The target was a winged helix-turn-helix domain-containing protein from Streptomyces.

Target sequence: MRSDGLMRLLGRTRASVLTQVARHRTQTTSDVANATGITLPSASYQLGVLRDGGLVASRRAGQYVQHSLTALGHRLLDADTGDAIGFRRDTEALV

Starting antibody Fv, numbered sequentially along each chain: VH: QVQLVESGPGRVKPSQTLSLTCTVSGDSISRVLAVWNWIRQPAGKELEWIGRIFYNGVTKYNPSLKSRVTISVDRSKNEFSLTLNSVTAADTAVYFCGRSFLDNALDYWGQGTLVTVSS VL: AIQMTQSPSTLSASVGDRVTITCRASQDILDLLAWYQQKPGKAPKLLIYDADSLASGVPTRFSGSGSGTEFTLTISSLQPDDFASYYCQQPFPPWTFGRGTKVEIK

The predicted pose of the binder on its target:
């Protein structure tokens, strides 16, 4: 049960999306949408924000875009145990 | 305590460039996941998001302003800036800077600075 | 862009009244809605994020509810400090705000 800190930092839906990307080496936007129960446009938006923030990397594979965690994305998920260097408790936004 | 303060000229002539700076204290402009936003509010009108710059340098702009706007950082001064080119009277507004984490809500705002575009 | 329709535009109320403000999004925005309070000449202040989560330091008389396209901000017992304008905001690019609701005395 370590999603509370992540949820406060990222928001409820975005935390779910980031966690889902972590479950597999790569996923398409469709895979993420289906697994998290949100629309394809919402999943695309969430992944775009995570990409802009440096937590997710995306690459084109044929006619699909595949998403994976960056090193920072992995560190953020590890930091959800409350230990990560570079994420202070006061970086959790009032969201 | 995080504090943001806008500074810049109060008046700009039409067709010239508006330049504003937001000075950040109590936080680092380089804080991981922090996003530094510019918002404006014309008198009696809606708040309008102008754009933002992420801690890692990624920028996003409102499409309605994209051709005219640049947002940049000066990490050594702990500041970020707005440049808006080719201003008209429609650009007269109170300009605010604000912090978010990614696209989350703005948890800290500056006091705002009025910029008037007039001859 | 997602349009936010806020109602009413102006609301007259007395101290102690229960006040409800609504915001409707033109598309499904899940629970990704923020509410801000703004007093004249001042910056907005965050009240509610994620539709129903209270921001730090905000009195518990403020509450939010809704999801999808319909959202409400409720002030359970209006206080003198609550006479202000209120704005909803959605975070899908470009960010858009409601036109505001001015809560006035009487």
């Amino acid at each position: 049960m370590r999603s509370d800190g992540l949820m406060r930092l990222l928001g409820r839906t975005r935390a779910s999306v980031l966690t889902q990307v972590a479950r597999h080496r790569t996923q398409t936007t469709s895979d993420v949408a289906n697994a998290t129960g949100i629309t394809l446009p919402s999943a695309s938006y969430q992944l775009g924000v995570l990409r802009d923030g440096g937590l997710v990397a995306s690459r084109r594979a044929g006619q699909y875009v595949q998403h994976s965690l960056t090193a920072l994305g992995h560190r953020l998920l590890d930091a959800d145990t409350g230990d990560a260097i570079g994420f202070r408790r006061d970086t959790e936004a009032l969201v | 305590q995080v504090q943001l303060v806008e500074s810049g000229p109060g008046r700009v002539k039409p067709s010239q460039t508006l330049s504003l700076t937001c000075t950040v204290s109590g936080d680092s402009i380089s804080r991981v996941l922090a996003v530094w936003n510019w918002i404006r509010q014309p008198a009696g009108k809606e708040l309008e998001w102008i754009g933002r710059i992420f801690y890692n340098g990624v920028t996003k702009y409102n499409p309605s302003l994209k051709s005219r706007v640049t947002i940049s950082v000066d990490r050594s001064k702990n500041e970020f800036s707005l440049t808006l080119n080719s201003v008209t009277a429609a650009d007269t507004a109170v300009y605010f800077c604000g912090r978010s984490f990614l696209d989350n809500a703005l948890d800290y705002w500056g006091q705002g600075t009025l910029v008037t575009v007039s001859s | 862009a997602i349009q936010m329709t806020q109602s009413p535009s102006t609301l007259s109320a007395s101290v102690g009244d229960r006040v409800t403000i609504t915001c409707r999004a033109s598309q499904d925005i899940l629970d990704l809605l923020a509410w801000y309070q703004q007093k004249p000449g001042k910056a907005p202040k965050l009240l509610i994020y994620d539709a129903d989560s209270l921001a730090s330091g905000v009195p518990t008389r403020f509450s939010g509810s809704g999801s999808g396209t319909e959202f409400t901000l409720t002030i359970s017992s209006l206080q003198p400090d609550d006479f202000a304008s209120y704005y909803c905001q959605q975070p899908f690019p470009p960010w858009t705000f409601g036109r505001g609701t001015k809560v006035e005395i009487k």

All structures and changes in binding described here were predicted by computation, and none was measured.

The first candidate, heavy F54Q/A105V, scored below the starting design. Heavy F54, in CDR-H2, had rested against target D52 and G53, and glutamine exchanged that packing for a hydrogen bond to the D52 backbone. Heavy 105 had no steady contact as either residue, but its neighbour N104 lost a hydrogen bond to target R14. Either the missing ring or a disturbed CDR-H3 could have been responsible.

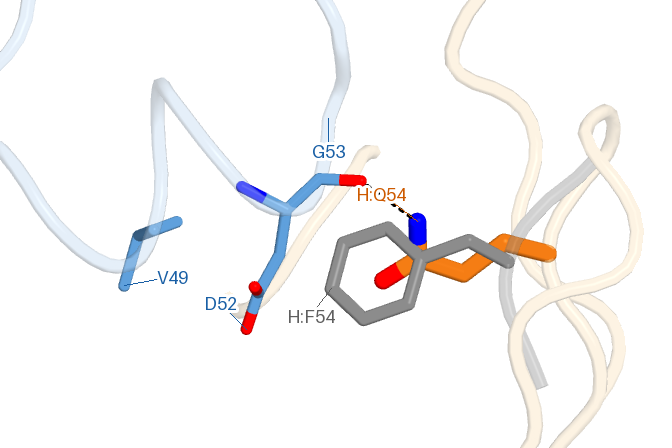
Heavy F54Q beside target V49, D52 and G53, with the old side chain in gray, the new one in orange and target residues in blue. Dashes in these pictures mark polar contacts in a single prediction; the text counts only contacts that most of the models share.

Heavy R31K with light F92L scored level with the starting design. Lysine, like arginine, only grazed the target near D90. In CDR-L3, leucine took over the phenylalanine's packing against target Y45, suggesting that this contact did not require an aromatic ring. Neither mutation was kept.

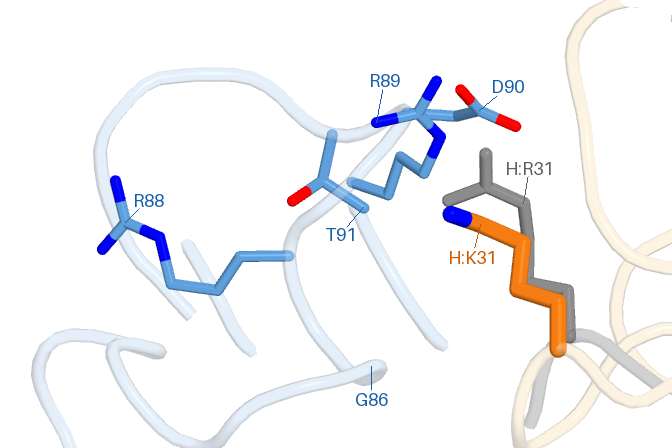
Heavy R31K near target R88, R89 and D90.

Heavy A34Y with light F92N was predicted to improve binding and became the best design so far. Heavy 34, in CDR-H1, made no steady target contact before or after, and light N92 lay against target Y45 as the phenylalanine had. Heavy L33 also lost touch with target L9. These contacts did not explain the gain, and neither mutation could be credited alone.

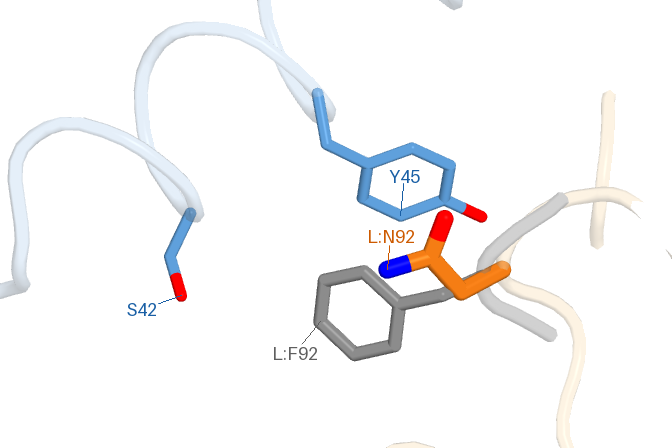
Light F92N with target S42 and Y45.

Light L32N left predicted binding essentially unchanged and was not retained. Both side chains sat in CDR-L1 at the fringe of target Y45 and Q46, where polarity seemed to matter little. A new salt bridge from heavy R52 to target D52 brought no net benefit.

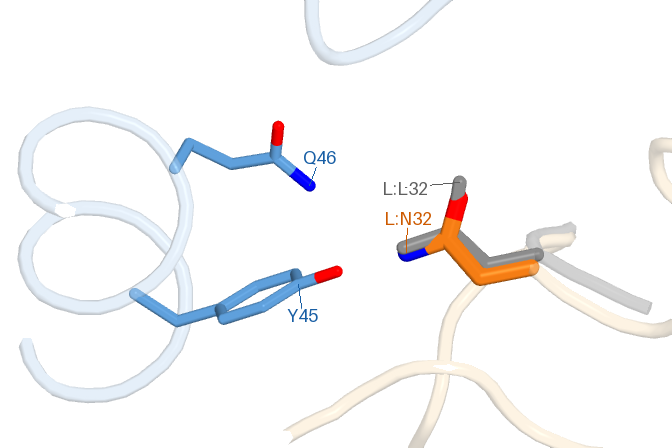
Light L32N near target Y45 and Q46.

The candidate carrying heavy F54E and light P93F scored far below the best design so far. The original residues had packed against target D52 and G53 and against target Y45, respectively, but the mutant could not be placed reliably. A carboxylate beside target D52 might have been repelled, or the phenylalanine might have crowded Y45.

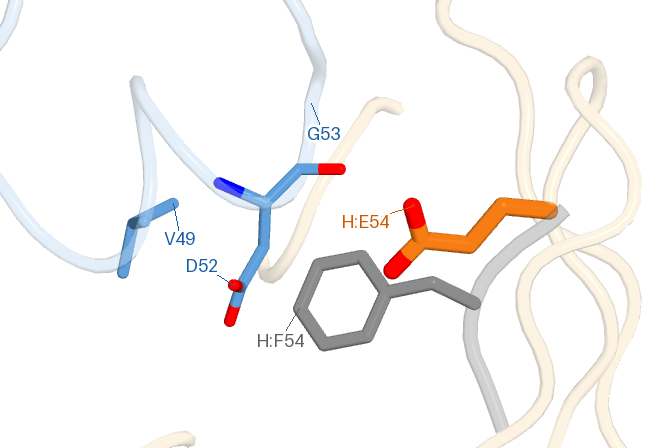
Heavy F54E with target V49, D52 and G53.

Heavy Y55F with light N92L made little difference to predicted binding and was set aside. Without its hydroxyl, heavy 55 gave up a hydrogen bond to the target G53 backbone, though it still lay against G53 and now reached L72. Light 92 stayed on target Y45. The binder shifted, gaining salt bridges from heavy R31 and R99 to target D90 while heavy N104 lost its hydrogen bonds to target L9 and R14, so gains and losses may have cancelled.

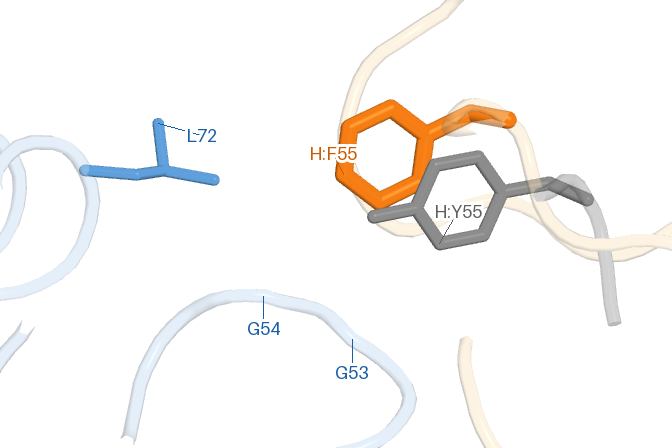
Heavy Y55F beside target G53, G54 and L72.

Heavy R99M with light D50W scored on a par with the best design so far, which stayed in place. Heavy 99 had no steady contact in either form. Light D50, in CDR-L2, had formed backbone-mediated hydrogen bonds with target R12, whereas tryptophan spread across target R8 through G11. The broad ring apparently supplied about as much as the polar contacts it replaced.

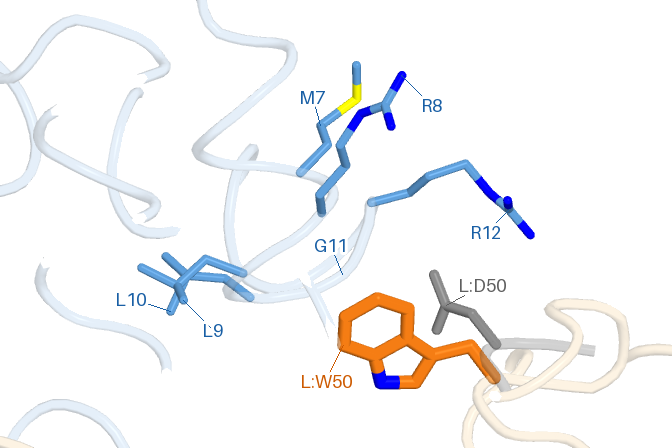
Light D50W along target residues M7 to R12.

Heavy D103L with light N92F was predicted to impair binding severely. Heavy D103, in CDR-H3, had hydrogen-bonded to target Y45 and touched V49; leucine, unable to make that bond, lay against target L9 and L10 instead. Light 92 kept its Y45 contact on reverting to phenylalanine. The lost aspartate was a plausible cause, although the reversion also undid part of an earlier favourable pair.

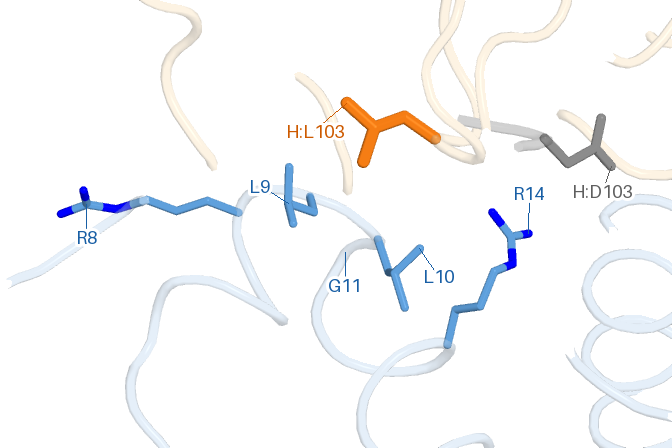
Heavy D103L with target L9, L10 and R14, the old binder superimposed on the new pose.

Light L30E/P93G scored above the best design so far, and both mutations were carried forward. Light L30 had contacted target T13 and I38; glutamate kept I38 and added a hydrogen bond to S42. Light G93 replaced the proline's packing on target Y45 with a backbone hydrogen bond, while light P91 lost its own bond to that tyrosine. Light N92 left Y45 to hydrogen-bond with target S42 and Q46. Glycine offers flexibility and a backbone NH that proline lacks, which may have let CDR-L3 settle against this polar face of the target helix.

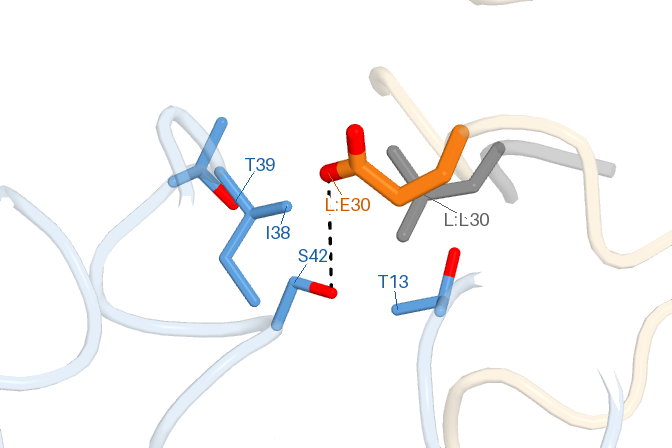
Light L30E among target T13, I38, T39 and S42.

Light D31F was predicted to impair binding. The CDR-L1 aspartate had made a salt bridge with target R12 and a hydrogen bond to T13, while phenylalanine merely leaned on R12. Light D50 picked up a salt bridge to the arginine, evidently without making good the loss. As a lone mutation, this gave comparatively direct evidence that the site preferred a charged, hydrogen-bonding partner to a hydrophobic ring.

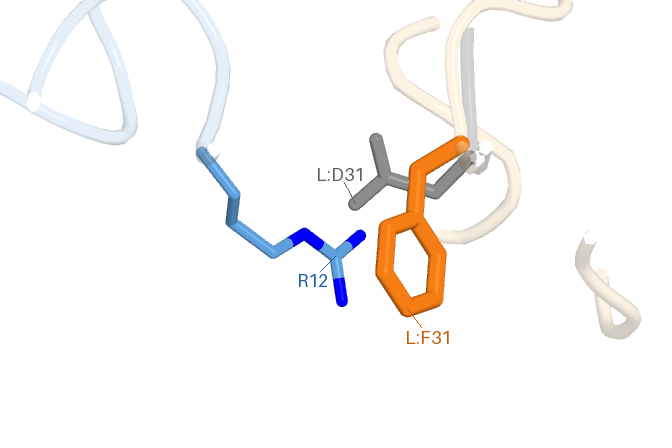
Light D31F beside target R12, the old binder superimposed on the new pose.

With heavy V32I and light E30L, predicted binding held steady, and neither was adopted. Heavy I32 retained the valine's contacts with target L72 and T91 but not V95. Light L30 kept target I38 and surrendered the hydrogen bond to S42. That the glutamate could be removed so cheaply hinted that light P93G had mattered more in the earlier pair.

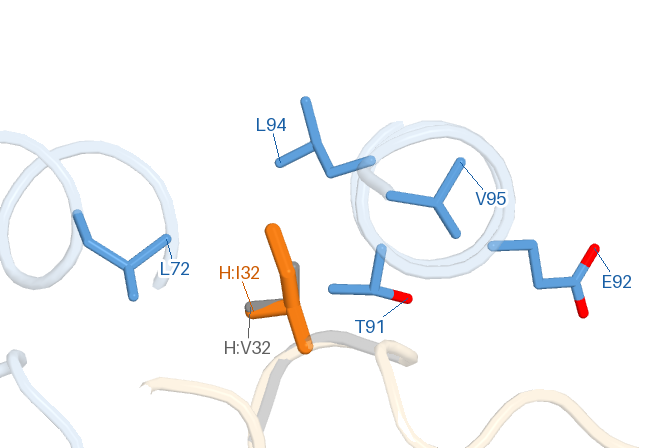
Heavy V32I near target L72, T91 and V95.

Heavy F101Y with light D52E scored below the best design so far. Either ring at heavy 101 covered target L9 and L10. Light D52, however, had formed a salt bridge with target R12, which the longer glutamate scarcely contacted. The geometry of the charge may therefore have mattered, although a hydroxyl near the target's leucines could also have carried a cost.

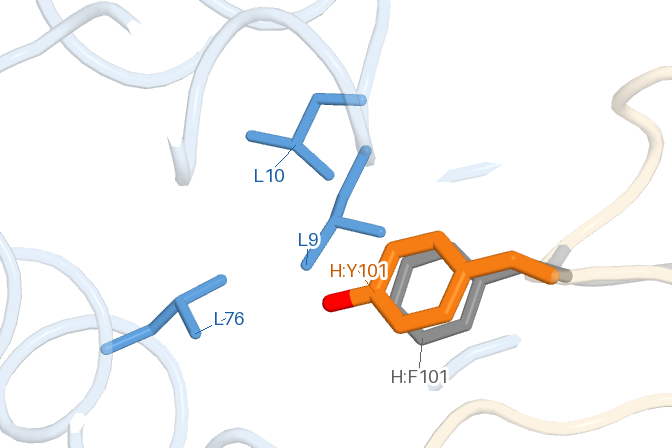
Heavy F101Y with target L9, L10 and L76.

For heavy R31Y/L33F, the prediction was a large impairment of binding. Tyrosine reduced a salt bridge with target E92 to simple packing, while also removing a positive charge close to target R88. Heavy L33 had fitted among target G53, L55 and F87, whereas phenylalanine met L55, L72 and L76. Across the interface, light N92 lost its bonds to target S42 and Q46, suggesting that the new rings in CDR-H1 disturbed the wider fit.

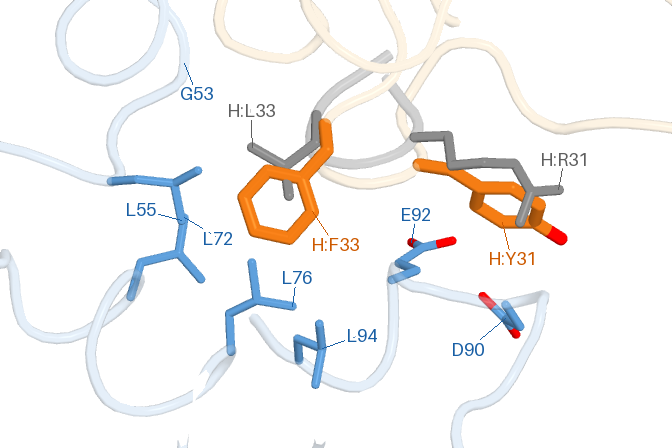
Heavy R31Y/L33F with target G53, L55, L72, L76 and E92.

Heavy L102P with light D28E scored far below the best design so far. Heavy L102 had rested on target V49, and light D28 had only brushed target T39. No dependable model of the mutant complex emerged. Proline restricts the backbone and may have deformed CDR-H3 next to heavy D103, but its effect was not isolated.

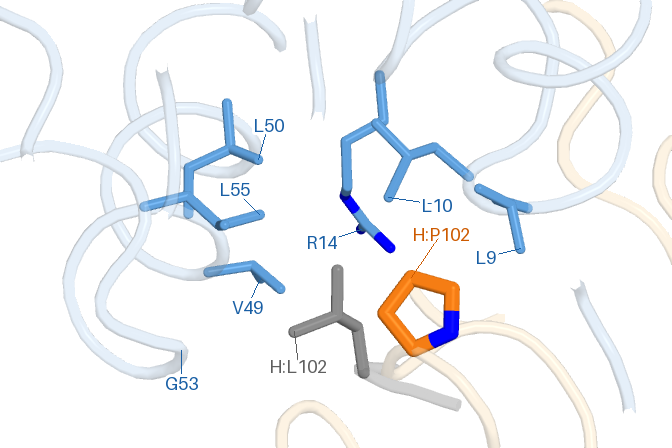
Heavy L102P among target L9, L10, R14, V49 and L55.

Heavy V32I on its own scored about the same as the best design so far and was not kept. Isoleucine held target L72 but lost T91 and V95, and a hydrogen bond from heavy Y34 to target R88 disappeared at no evident cost. This made it less likely that V32I had masked a penalty from light E30L.

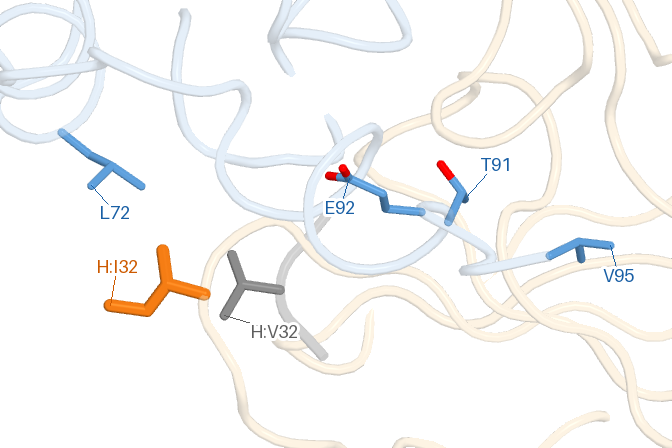
Heavy V32I beside target L72, T91, E92 and V95.

Light D52E/G93K was predicted to impair binding greatly. The mutations replaced both a salt-bridge partner of target R12 and the glycine whose backbone bonded to target Y45, and the resulting pose was too uncertain to interpret. Light D52E had appeared before with a smaller loss, so suspicion fell on the lysine. Both large residues tried at light 93 accompanied steep declines, consistent with limited room there.

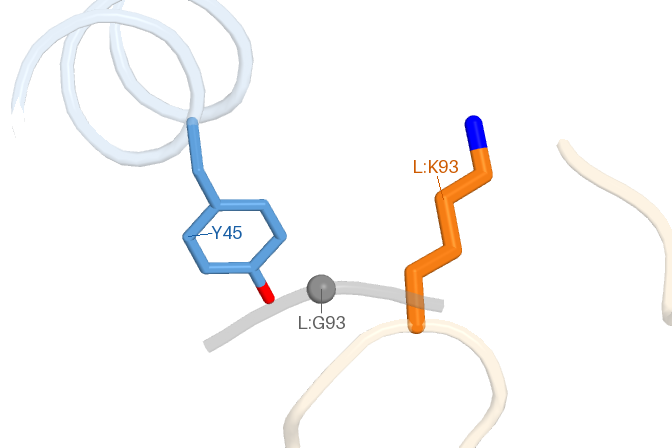
Light G93K next to target Y45.

Light P91N scored above the best design so far and replaced it. Proline and asparagine alike made only glancing contact with target R14, Y45 and Q46. Elsewhere, light E30 gained hydrogen bonds to the side chain and backbone of target T39, while heavy L102 lost touch with target V49. The local contacts did not explain the gain; removing proline may have allowed the light-chain loops to adjust.

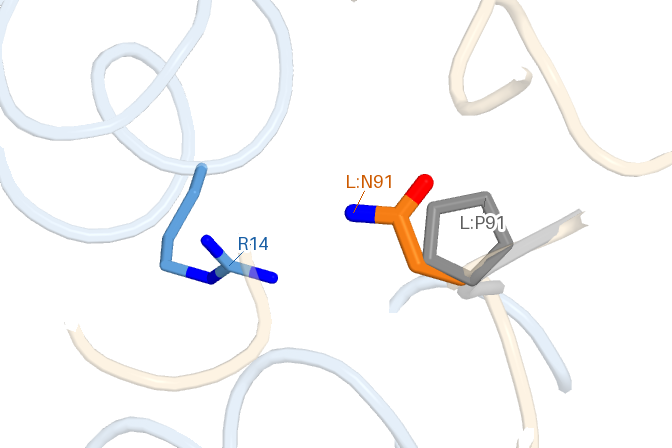
Light P91N near target R14.

Heavy L33Q/F54W scored below the best design so far. Glutamine abandoned the leucine's contacts with target G53, L55 and F87 for a hydrogen bond to the I85 backbone. Tryptophan preserved the packing on target D52 and G53 and extended it to V49, but the binder moved and heavy N104 lost its bond to target R14. Lost hydrophobic contact, excess ring size or both could have accounted for the decline.

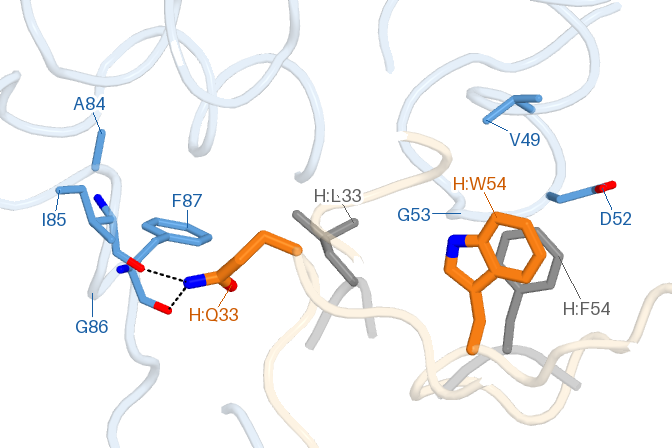
Heavy L33Q/F54W with target V49, D52, G53, I85 and F87.

The best design overall combined heavy A34Y with light L30E/P91N/F92N/P93G. It scored far above the starting design, and its interface was modelled with confidence.

Final sequence: VH: QVQLVESGPGRVKPSQTLSLTCTVSGDSISRVLYVWNWIRQPAGKELEWIGRIFYNGVTKYNPSLKSRVTISVDRSKNEFSLTLNSVTAADTAVYFCGRSFLDNALDYWGQGTLVTVSS VL: AIQMTQSPSTLSASVGDRVTITCRASQDIEDLLAWYQQKPGKAPKLLIYDADSLASGVPTRFSGSGSGTEFTLTISSLQPDDFASYYCQQNNGPWTFGRGTKVEIK

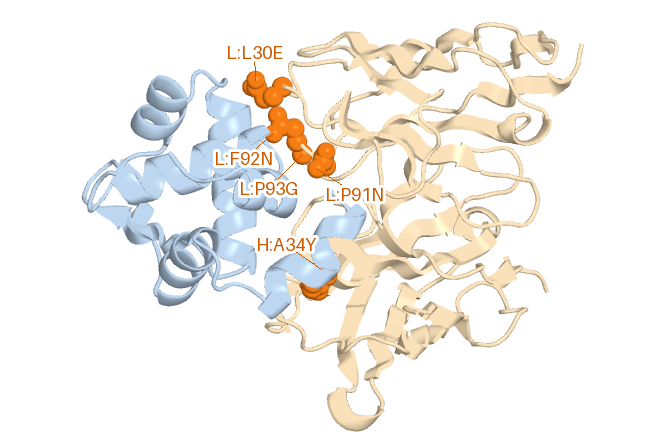
The whole final complex, with the target in pale blue, the binder in pale orange and side chains that differ from the start as orange spheres.

Against this target, the predictions favoured a largely polar light-chain surface. Aspartates at light 31 and 52 paired with target R12, the evidence being clearest for D31. Along the target helix bearing S42, Y45 and Q46, they favoured asparagines at light 91 and 92 and glycine at light 93, with N92 and the G93 backbone supplying hydrogen bonds. Light 30 accepted either glutamate or leucine against target I38.

On the heavy chain, the favoured arrangement placed a leucine at 33 against target L55 and F87, a phenylalanine at 54 over target D52 and G53, and another at 101 on target L9. Heavy D103 and N104 provided polar partners for target R14, with D103 also bonding to Y45, and heavy K60, never varied, paired with target D52. Conservative changes at heavy 31, 32 and 55 were tolerated without benefit.

The predictions argued against a hydrophobic ring at light 31. Less certainly, because the mutations came in pairs, they disfavoured a longer acid at light 52, bulk at light 93, aromatic residues at heavy 31 and 33, glutamine at heavy 33, proline at heavy 102, and each replacement tried for heavy F54 and D103.